The target is a DNA-packaging protein from Paenibacillus, possibly a single domain of it. Its binding site is a largely hydrophobic helical surface bordered by loops.

Target sequence: MSERLISADKLLKAMKDRVNVLLRDADPGYDVHPVVNALENYIERIESGTFDPTPVQPDIKPGDKVRHKDHPEYGEGKVRTKRNELNEVYVTFYRTQAHFGLDKLEVIHNGD

The starting binder is a 64-residue helical minibinder: SPISPSMEVNLIFPVVEAWAIMQQTGSRKVAIDAVRDKFAEDNGISPKDAEDIIVDRLDYIENN

Computed backbone of the complex, before any changes:
């Protein structure tokens, strides 16, 4: 089952369509002004990237097997620590060991 | 949809926030759980009714 169901385009279309309906066809007693203003404010915020997701960091844990994205020559490494405050883990490769940022590592799953 | 203007204003942010959480986490359940109780409190409705309203709006957006 997919847990990601709505694109930004669908959300924006629904909000813009509602604005158009309110401005064109709202019932006489419906106070459109606060609803339209709120919708237009959020449309602008979505389009400007205010709600764009933060890039997902991999869930890398001690014991995981990893490879370095920029240094394939390092081969397979093993994660030795939990992430620190700088989002780094200590990794041992065949001939090098250091702290590496999570954004530089790719988890190797069984069957790779 | 025949909801009041004040409820419609109050629904915008929970729906946008749920959408943003869905994009961040990949979980619709996490998103609904994060926004349901405040929406319920703000509008004087049960958490179950709040959840149903939010789910119905998200489903509408997804399918239209």
């Amino acid at each position: 089952m997919s847990e990601r169901l709505i694109s930004a385009d669908k959300l924006l279309k629904a909000m813009k369509d509602r604005v158009n309906v309110l401005l064109r066809d709202a019932d006489p007693g419906y106070d459109v002004h606060p609803v339209v203003n709120a919708l237009e404010n959020y449309i602008e915020r979505i389009e400007s990237g205010t709600f764009d997701p933060t890039p997902v960091q991999p869930d890398i844990k001690p014991g995981d097997k990893v490879r370095h994205k920029d240094h394939p020559e390092y081969g397979e490494g093993k994660v030795r620590t939990k992430r620190n405050e700088l989002n780094e883990v200590y990794v041992t490769f065949y001939r090098t060991q250091a702290h590496f940022g999570l954004d530089k590592l790719e988890v190797i799953h069984n069957g790779d | 949809s025949p909801i009041s203007p004040s409820m419609e204003v109050n629904l915008i942010f929970p729906v946008v926030e749920a959408w943003a959480i869905m994009q961040q986490t990949g979980s619709r359940k996490v998103a609904i759980d994060a926004v349901r109780d405040k929406f319920a409190e703000d509008n004087g409705i049960s958490p179950k009714d709040a959840e149903d309203i939010i789910v119905d709006r998200l489903d509408y957006i997804e399918n239209n």

All structures and binding outcomes here are predictions from a modeled interface, not measurements. Each trial edits the baseline, the best binder so far, and edited residues always belong to the binder.

Problem 1. In helix 1, Pro5 rests against target Tyr30 and Asp31, and Ala20 against target Phe51. What is the net predicted effect on binding of Pro5→Ile with Ala20→Leu?

Solution. A large loss. Leu20 reaches target Tyr42 as well as Phe51, but Ile5 finds no lasting partner. The binder shifts, and its Glu8 loses a hydrogen bond to target Tyr30. Either larger side chain could be unseating the helix.

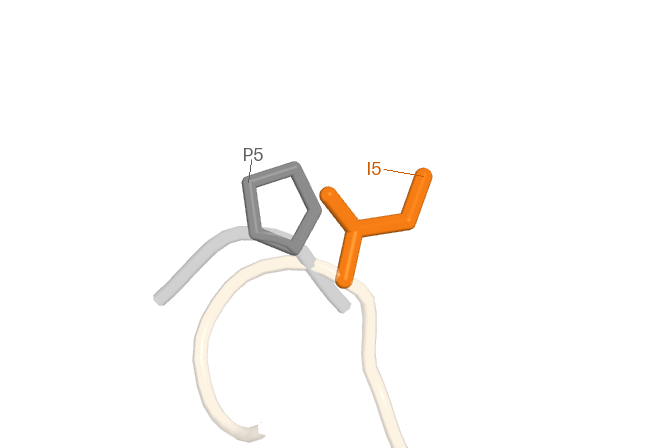
Pro5→Ile, with the old binder overlaid on the new pose, old side chain gray and new orange; target residues, blue in close-ups, are too distant to draw. The close-ups each come from a single predicted structure, whose polar contacts are dashed; the text counts only contacts that most of the models share.

Problem 2. Pro5→Ser changes the same contact with target Tyr30 and Asp31, while Lys29→Glu changes a helix 2 residue with no steady partner. Is predicted affinity left intact?

Solution. No, it drops sharply. Ser5 only grazes target Arg18 and Leu22, Glu29 stays clear, and the binder shifts again. Proline's rigid ring may help seat this end of the helix.

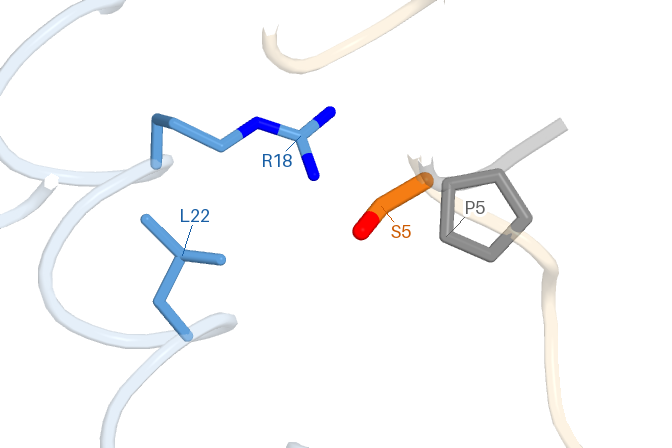
Pro5→Ser beside target Arg18 and Leu22, with the old binder overlaid on the new pose.

Problem 3. Gln24 in helix 1 touches target Pro53. Glu62 in helix 3 touches target Ile6 and makes a backbone hydrogen bond with target Lys10. Is Gln24→Met with Glu62→His predicted to bind better, worse or the same?

Solution. Far worse. The complex cannot be modeled reliably, so contacts offer no explanation and neither edit can be singled out.

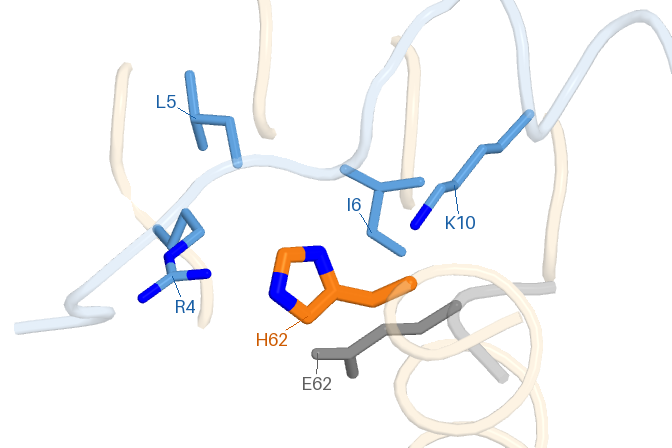
Glu62→His near target Arg4, Leu5, Ile6 and Lys10.

Problem 4. Gln24→Phe replaces the neighbor of target Pro53, and Gly26→Leu alters a loop residue with no steady target contact. Which way, if any, does predicted binding move?

Solution. Steeply downward, with no dependable pose. Glycine permits backbone angles that leucine resists, so the loop may be strained, though the new ring could also be responsible.

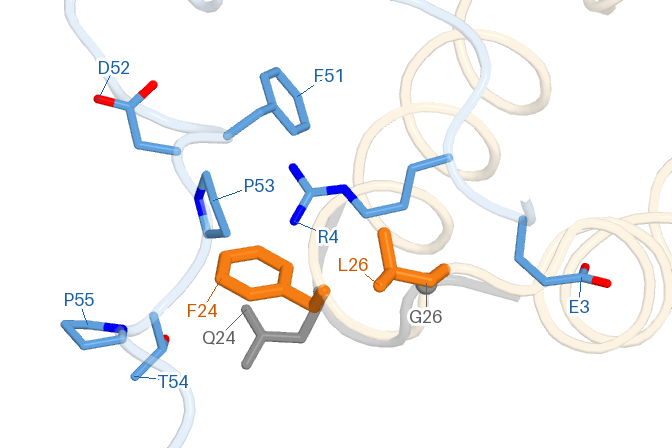
Gln24→Phe and Gly26→Leu, overlaid on the baseline pose near target Glu3, Arg4 and Phe51 through Pro55.

Problem 5. Phe13 in helix 1 lies against target Tyr42. What net effect does Phe13→Tyr have on predicted binding?

Solution. Essentially none, so the baseline stands. Tyr13 keeps the same partner, suggesting that this position has room for a polar tip.

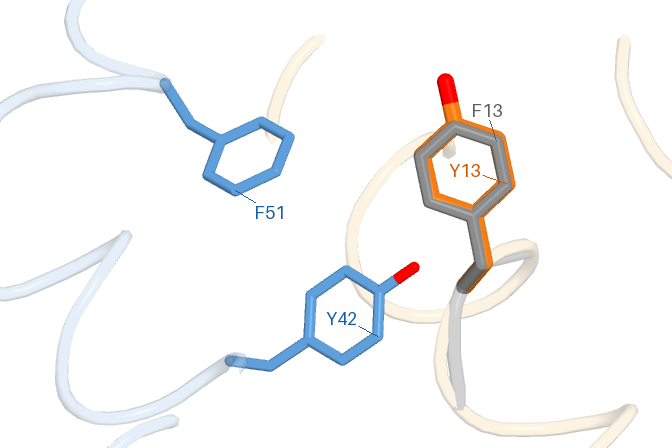
Phe13→Tyr with target Tyr42 and Phe51.

Problem 6. Ile61 in helix 3 nestles among target Ile6, Lys10, Leu11 and Ala14. Does Ile61→Leu preserve predicted affinity?

Solution. No, it falls. Leu61 keeps target Ile6 and Leu11 but loses Lys10 and Ala14. The two side chains are equal in size, so isoleucine's branching near the backbone probably fits this hollow better.

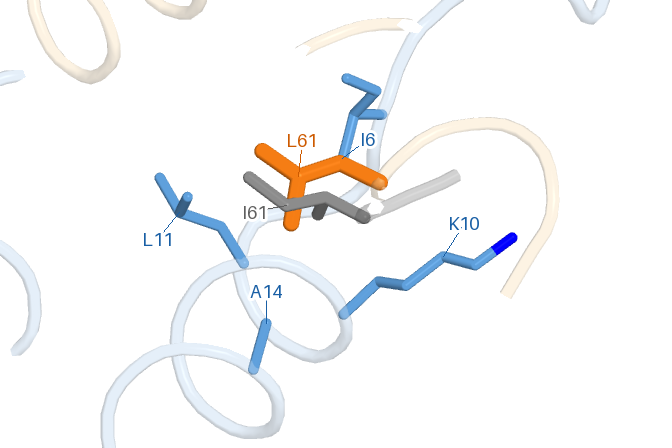
Ile61→Leu among target Ile6, Lys10, Leu11 and Ala14.

Problem 7. In helix 3, Val55 has no steady target partner, while Glu62 meets target Ile6 and Lys10. How does Val55→Glu with Glu62→Leu compare with the baseline in predicted binding?

Solution. Much worse. Glu55 makes no lasting contact, and Leu62 keeps the backbone hydrogen bond but leaves target Ile6. Far away, the salt bridge from binder Glu8 to target Arg18 also disappears. The edits' separate effects are unknown.

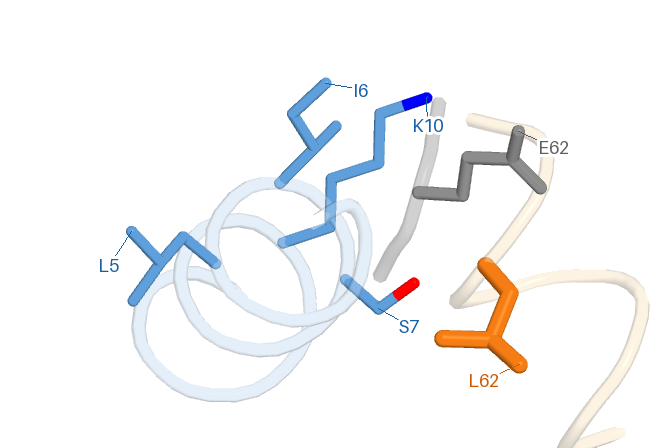
Glu62→Leu near target Leu5, Ile6, Ser7 and Lys10.

Problem 8. Glu8 in helix 1 forms a salt bridge with target Arg18, hydrogen-bonds to target Tyr30 and touches target Val35. For Glu8→Asp, what is the direction of any predicted change in binding?

Solution. Sharply downward, and the binder's placement becomes uncertain. Aspartate keeps the charge but is one methylene shorter, so it probably cannot reach the same partners. It is also a poorer helix former.

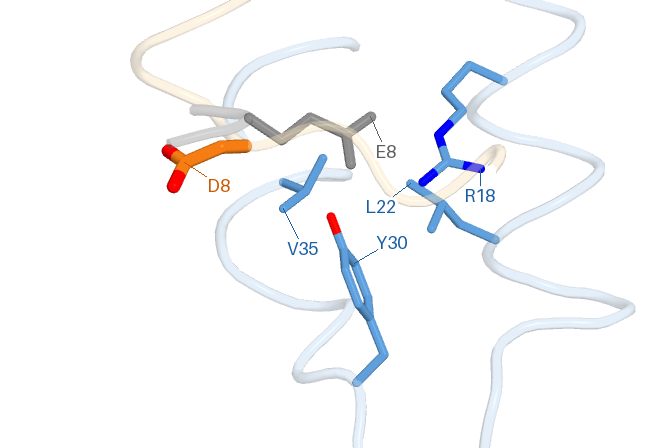
Glu8→Asp, overlaid on the baseline pose near target Arg18, Leu22, Tyr30 and Val35.

Problem 9. Phe13 contacts target Tyr42, and Gln24 contacts target Pro53. What is the net predicted effect of Phe13→Val with Gln24→Leu?

Solution. A large loss of binding, without a trustworthy pose. Valine may be too short to reach target Tyr42, or position 24 may prefer glutamine; this pair cannot separate the two.

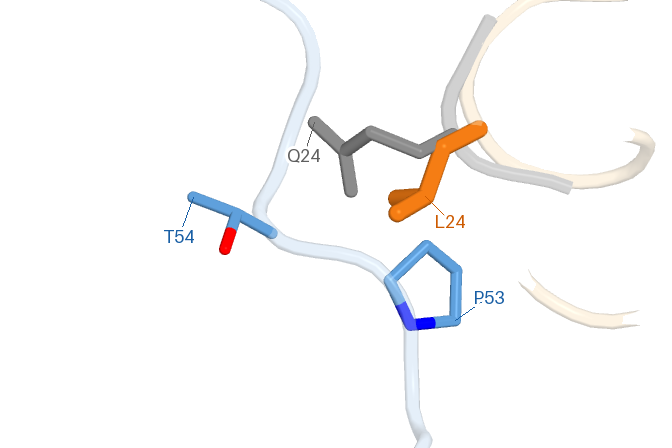
Gln24→Leu, overlaid on the baseline pose beside target Pro53 and Thr54.

Problem 10. Val9 in helix 1 sits against target Pro34 and Val35, while Arg28 in helix 2 just brushes target Glu3. Does predicted affinity hold with Val9→Ser and Arg28→Trp?

Solution. Yes, it is about the same, and the baseline stays. Trp28 covers target Met1, Glu3 and Ile6 and hydrogen-bonds to the backbone of target Ser2 and Arg4. Ser9 merely grazes target Arg18, and the shifted binder loses its Pro5 contacts and Glu8 salt bridge. Gains at one end plausibly offset losses at the other.

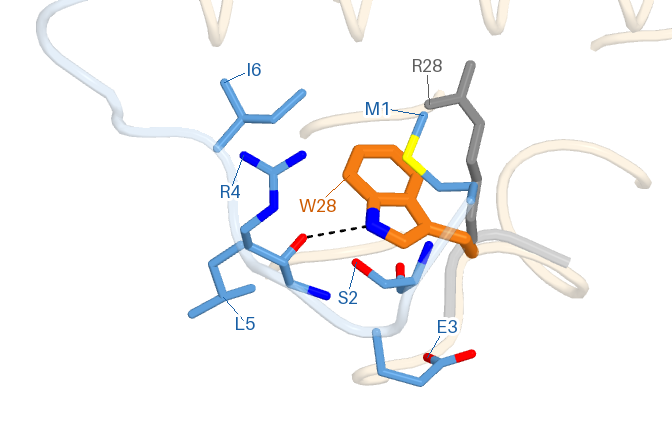
Arg28→Trp with target Met1 through Ile6.

Problem 11. Pro5→Val replaces the ring against target Tyr30 and Asp31, and Arg28→Tyr replaces the residue skimming target Glu3. Is predicted binding better, worse or the same?

Solution. Worse. Neither new side chain holds a target contact. The binder shifts and its Glu8 lets go of target Tyr30 and Val35, as in the earlier Pro5 variants, which points toward the missing proline.

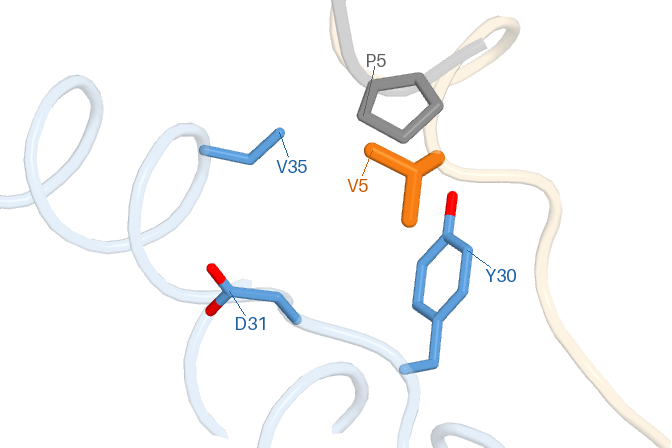
Pro5→Val with target Tyr30, Asp31 and Val35.

Problem 12. Trp19 in helix 1 lies against target Ile6, Ala8 and Leu11 and hydrogen-bonds to that isoleucine's backbone. Gln24 touches target Pro53. Which way does predicted binding go with Trp19→Leu and Gln24→Glu?

Solution. Far downward, and no reliable pose emerges. Leucine probably leaves much of the indole's space empty, although the new charge at position 24 may contribute.

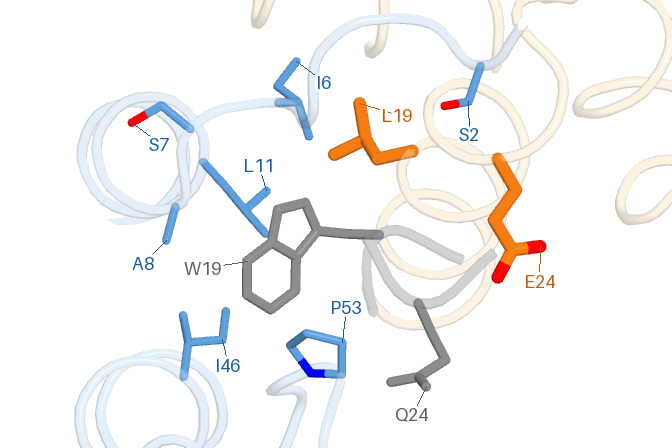
Trp19→Leu and Gln24→Glu near target Ile6, Ala8, Leu11, Ile46 and Pro53.

Problem 13. Val16 in helix 1 is surrounded by target Met15, Tyr42, Ile46 and Phe51. What is the net predicted effect of Val16→Trp on binding?

Solution. A large loss, with the binder's position left in doubt. A space that suits valine is probably too tight for an indole.

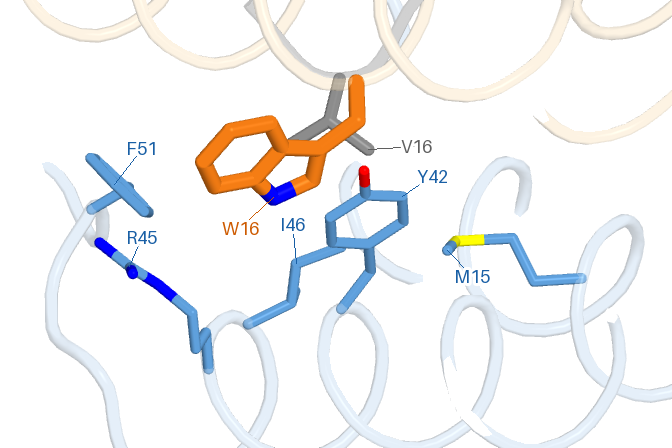
Val16→Trp among target Met15, Tyr42, Arg45, Ile46 and Phe51.

Problem 14. Ile3, in the binder's opening loop, lightly touches target Tyr30, and Ala20 meets target Phe51. Do Ile3→Leu and Ala20→Val leave predicted affinity unchanged?

Solution. No, it increases, and both edits enter the baseline. Each residue keeps its partner, while binder Val16 and Gln23 actually lose contacts, so the contacts do not explain the gain. Valine may cover target Phe51 more snugly, but neither edit is tested alone.

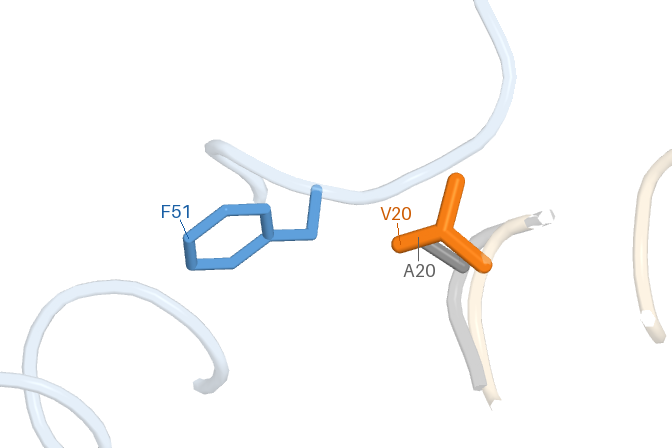
Ala20→Val beside target Phe51.

Problem 15. In the new baseline, Pro5 meets target Tyr30 and Asp31, and Glu62 meets target Arg4, Ile6 and Lys10. Is Pro5→Trp with Glu62→Asp better, worse or the same for predicted binding?

Solution. Worse. Asp62 forms a salt bridge with target Arg4, and Trp5 still touches target Tyr30. Yet the binder shifts and its Glu8 again loses the hydrogen bond to that tyrosine, suggesting that bulk cannot substitute for proline's shape.

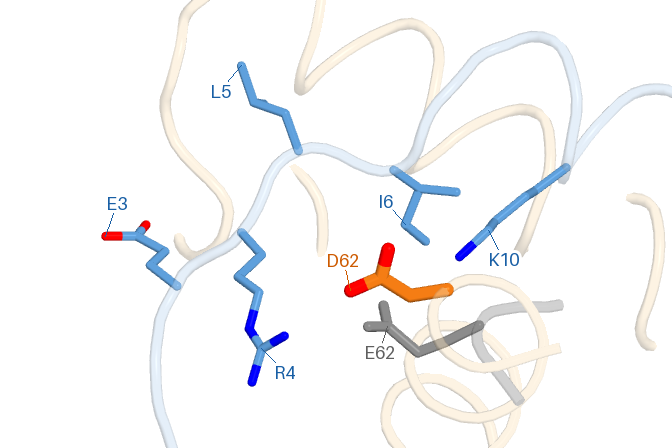
Glu62→Asp near target Glu3, Arg4, Leu5, Ile6 and Lys10.

Problem 16. Ile61 still touches target Ile6, Lys10, Leu11 and Ala14. With Leu3 and Val20 in place, in which direction does Ile61→Leu move predicted binding?

Solution. Strongly downward. Leu61 again misses target Lys10 and Ala14. The same loss in two backgrounds supports a preference for isoleucine's shape.

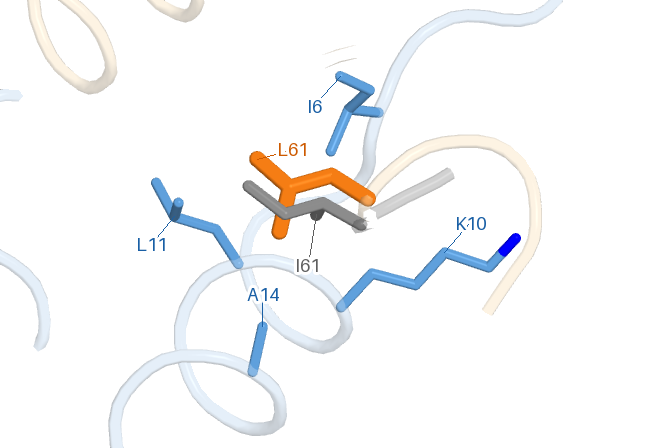
Ile61→Leu with target Ile6, Lys10, Leu11 and Ala14.

Problem 17. Trp19 contacts target Ile6, Ala8 and Leu11 and hydrogen-bonds to the target backbone. What net effect does Trp19→Met have on predicted binding?

Solution. A large loss, with no convincing pose. This edit stands alone, so tryptophan itself matters. Flexible methionine probably cannot replace its broad, rigid surface.

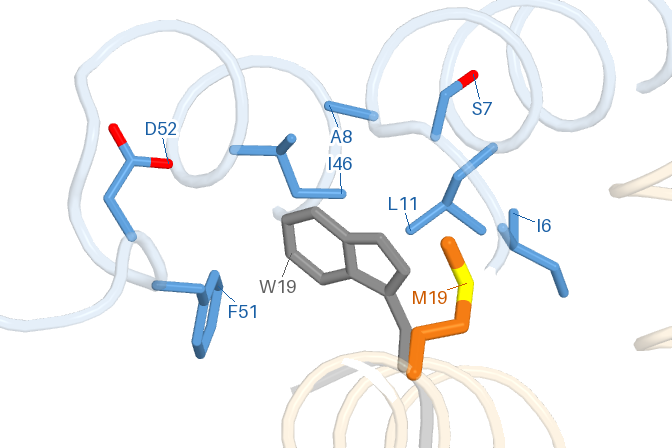
Trp19→Met, overlaid on the baseline pose near target Ile6, Ala8, Leu11, Ile46 and Phe51.

Problem 18. Phe13 rests against target Tyr42, and Asn63 in helix 3 just grazes target Lys10. Is predicted affinity unchanged by Phe13→Lys with Asn63→Asp?

Solution. No, it rises, and both edits are carried forward. Lys13 still contacts target Tyr42, presumably through its hydrocarbon stem, and Asp63 forms a salt bridge with target Arg4. Binder Trp19 gains target Phe51 while losing its hydrogen bond, which therefore seems dispensable. The salt bridge may help, but the edits are not tested apart.

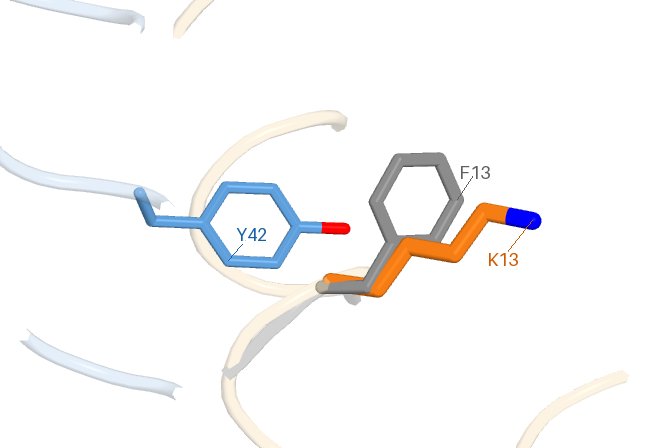
Phe13→Lys beside target Tyr42.

Problem 19. Pro14, within helix 1, has no steady target contact. Is Pro14→Ala predicted to bind better, worse or the same?

Solution. Better, and it joins the baseline. Ala14 also stays off the target, so the effect is probably indirect: alanine restores a backbone hydrogen-bond donor that proline lacks, which may steady the helix. Binder Gln23 gains a hydrogen bond to the backbone of target Phe51, while binder Ile12 leaves target Ala38.

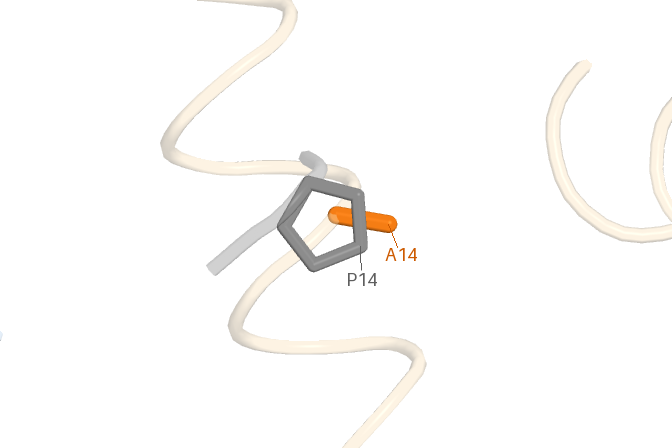
Pro14→Ala, with no target residue near enough to draw.

The best design carries Ile3→Leu, Phe13→Lys, Pro14→Ala, Ala20→Val and Asn63→Asp. It is predicted to bind far better than the start, with a confidently modeled interface.

Final sequence: SPLSPSMEVNLIKAVVEAWVIMQQTGSRKVAIDAVRDKFAEDNGISPKDAEDIIVDRLDYIEDN

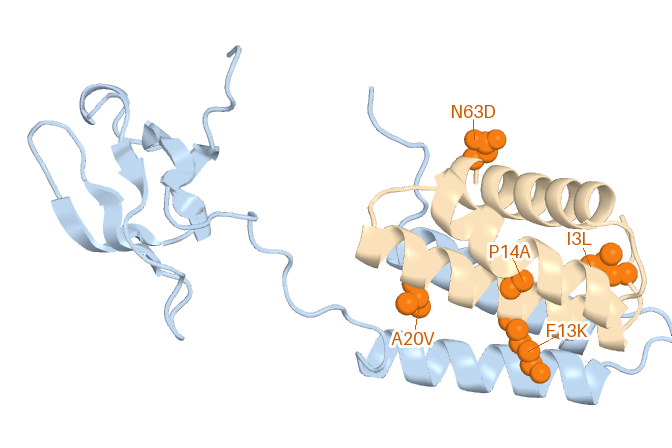
The final complex, target pale blue and binder pale orange, with side chains that differ from the start as orange spheres.

For this target, the predictions favor a closely fitted hydrophobic center. On the binder, that means broad Trp19 against target Ile6, Ala8, Leu11, Ile46 and Phe51, compact Val16 against target Tyr42 and Phe51, and Ile61 against target Ile6, Lys10, Leu11 and Ala14. Binder Val9, Ile12, Val20, Met22 and Leu58 extend this nonpolar surface, while position 13 accepts an aromatic ring or lysine beside target Tyr42.

At one end, the predictions favor binder Pro5 against target Tyr30 and Asp31, and the full reach of Glu8 toward target Arg18 and Tyr30. At the other, binder Asp59, Glu62 and Asp63 gather around target Arg4, suggesting that acidic side chains suit that edge.

They disfavor shortening binder Glu8, putting tryptophan at 16, shrinking Trp19, swapping Ile61 for leucine and keeping proline at 14. Replacing binder Pro5, Gln24 or Glu62 also lowers predicted binding in every trial that does so, although always alongside another edit.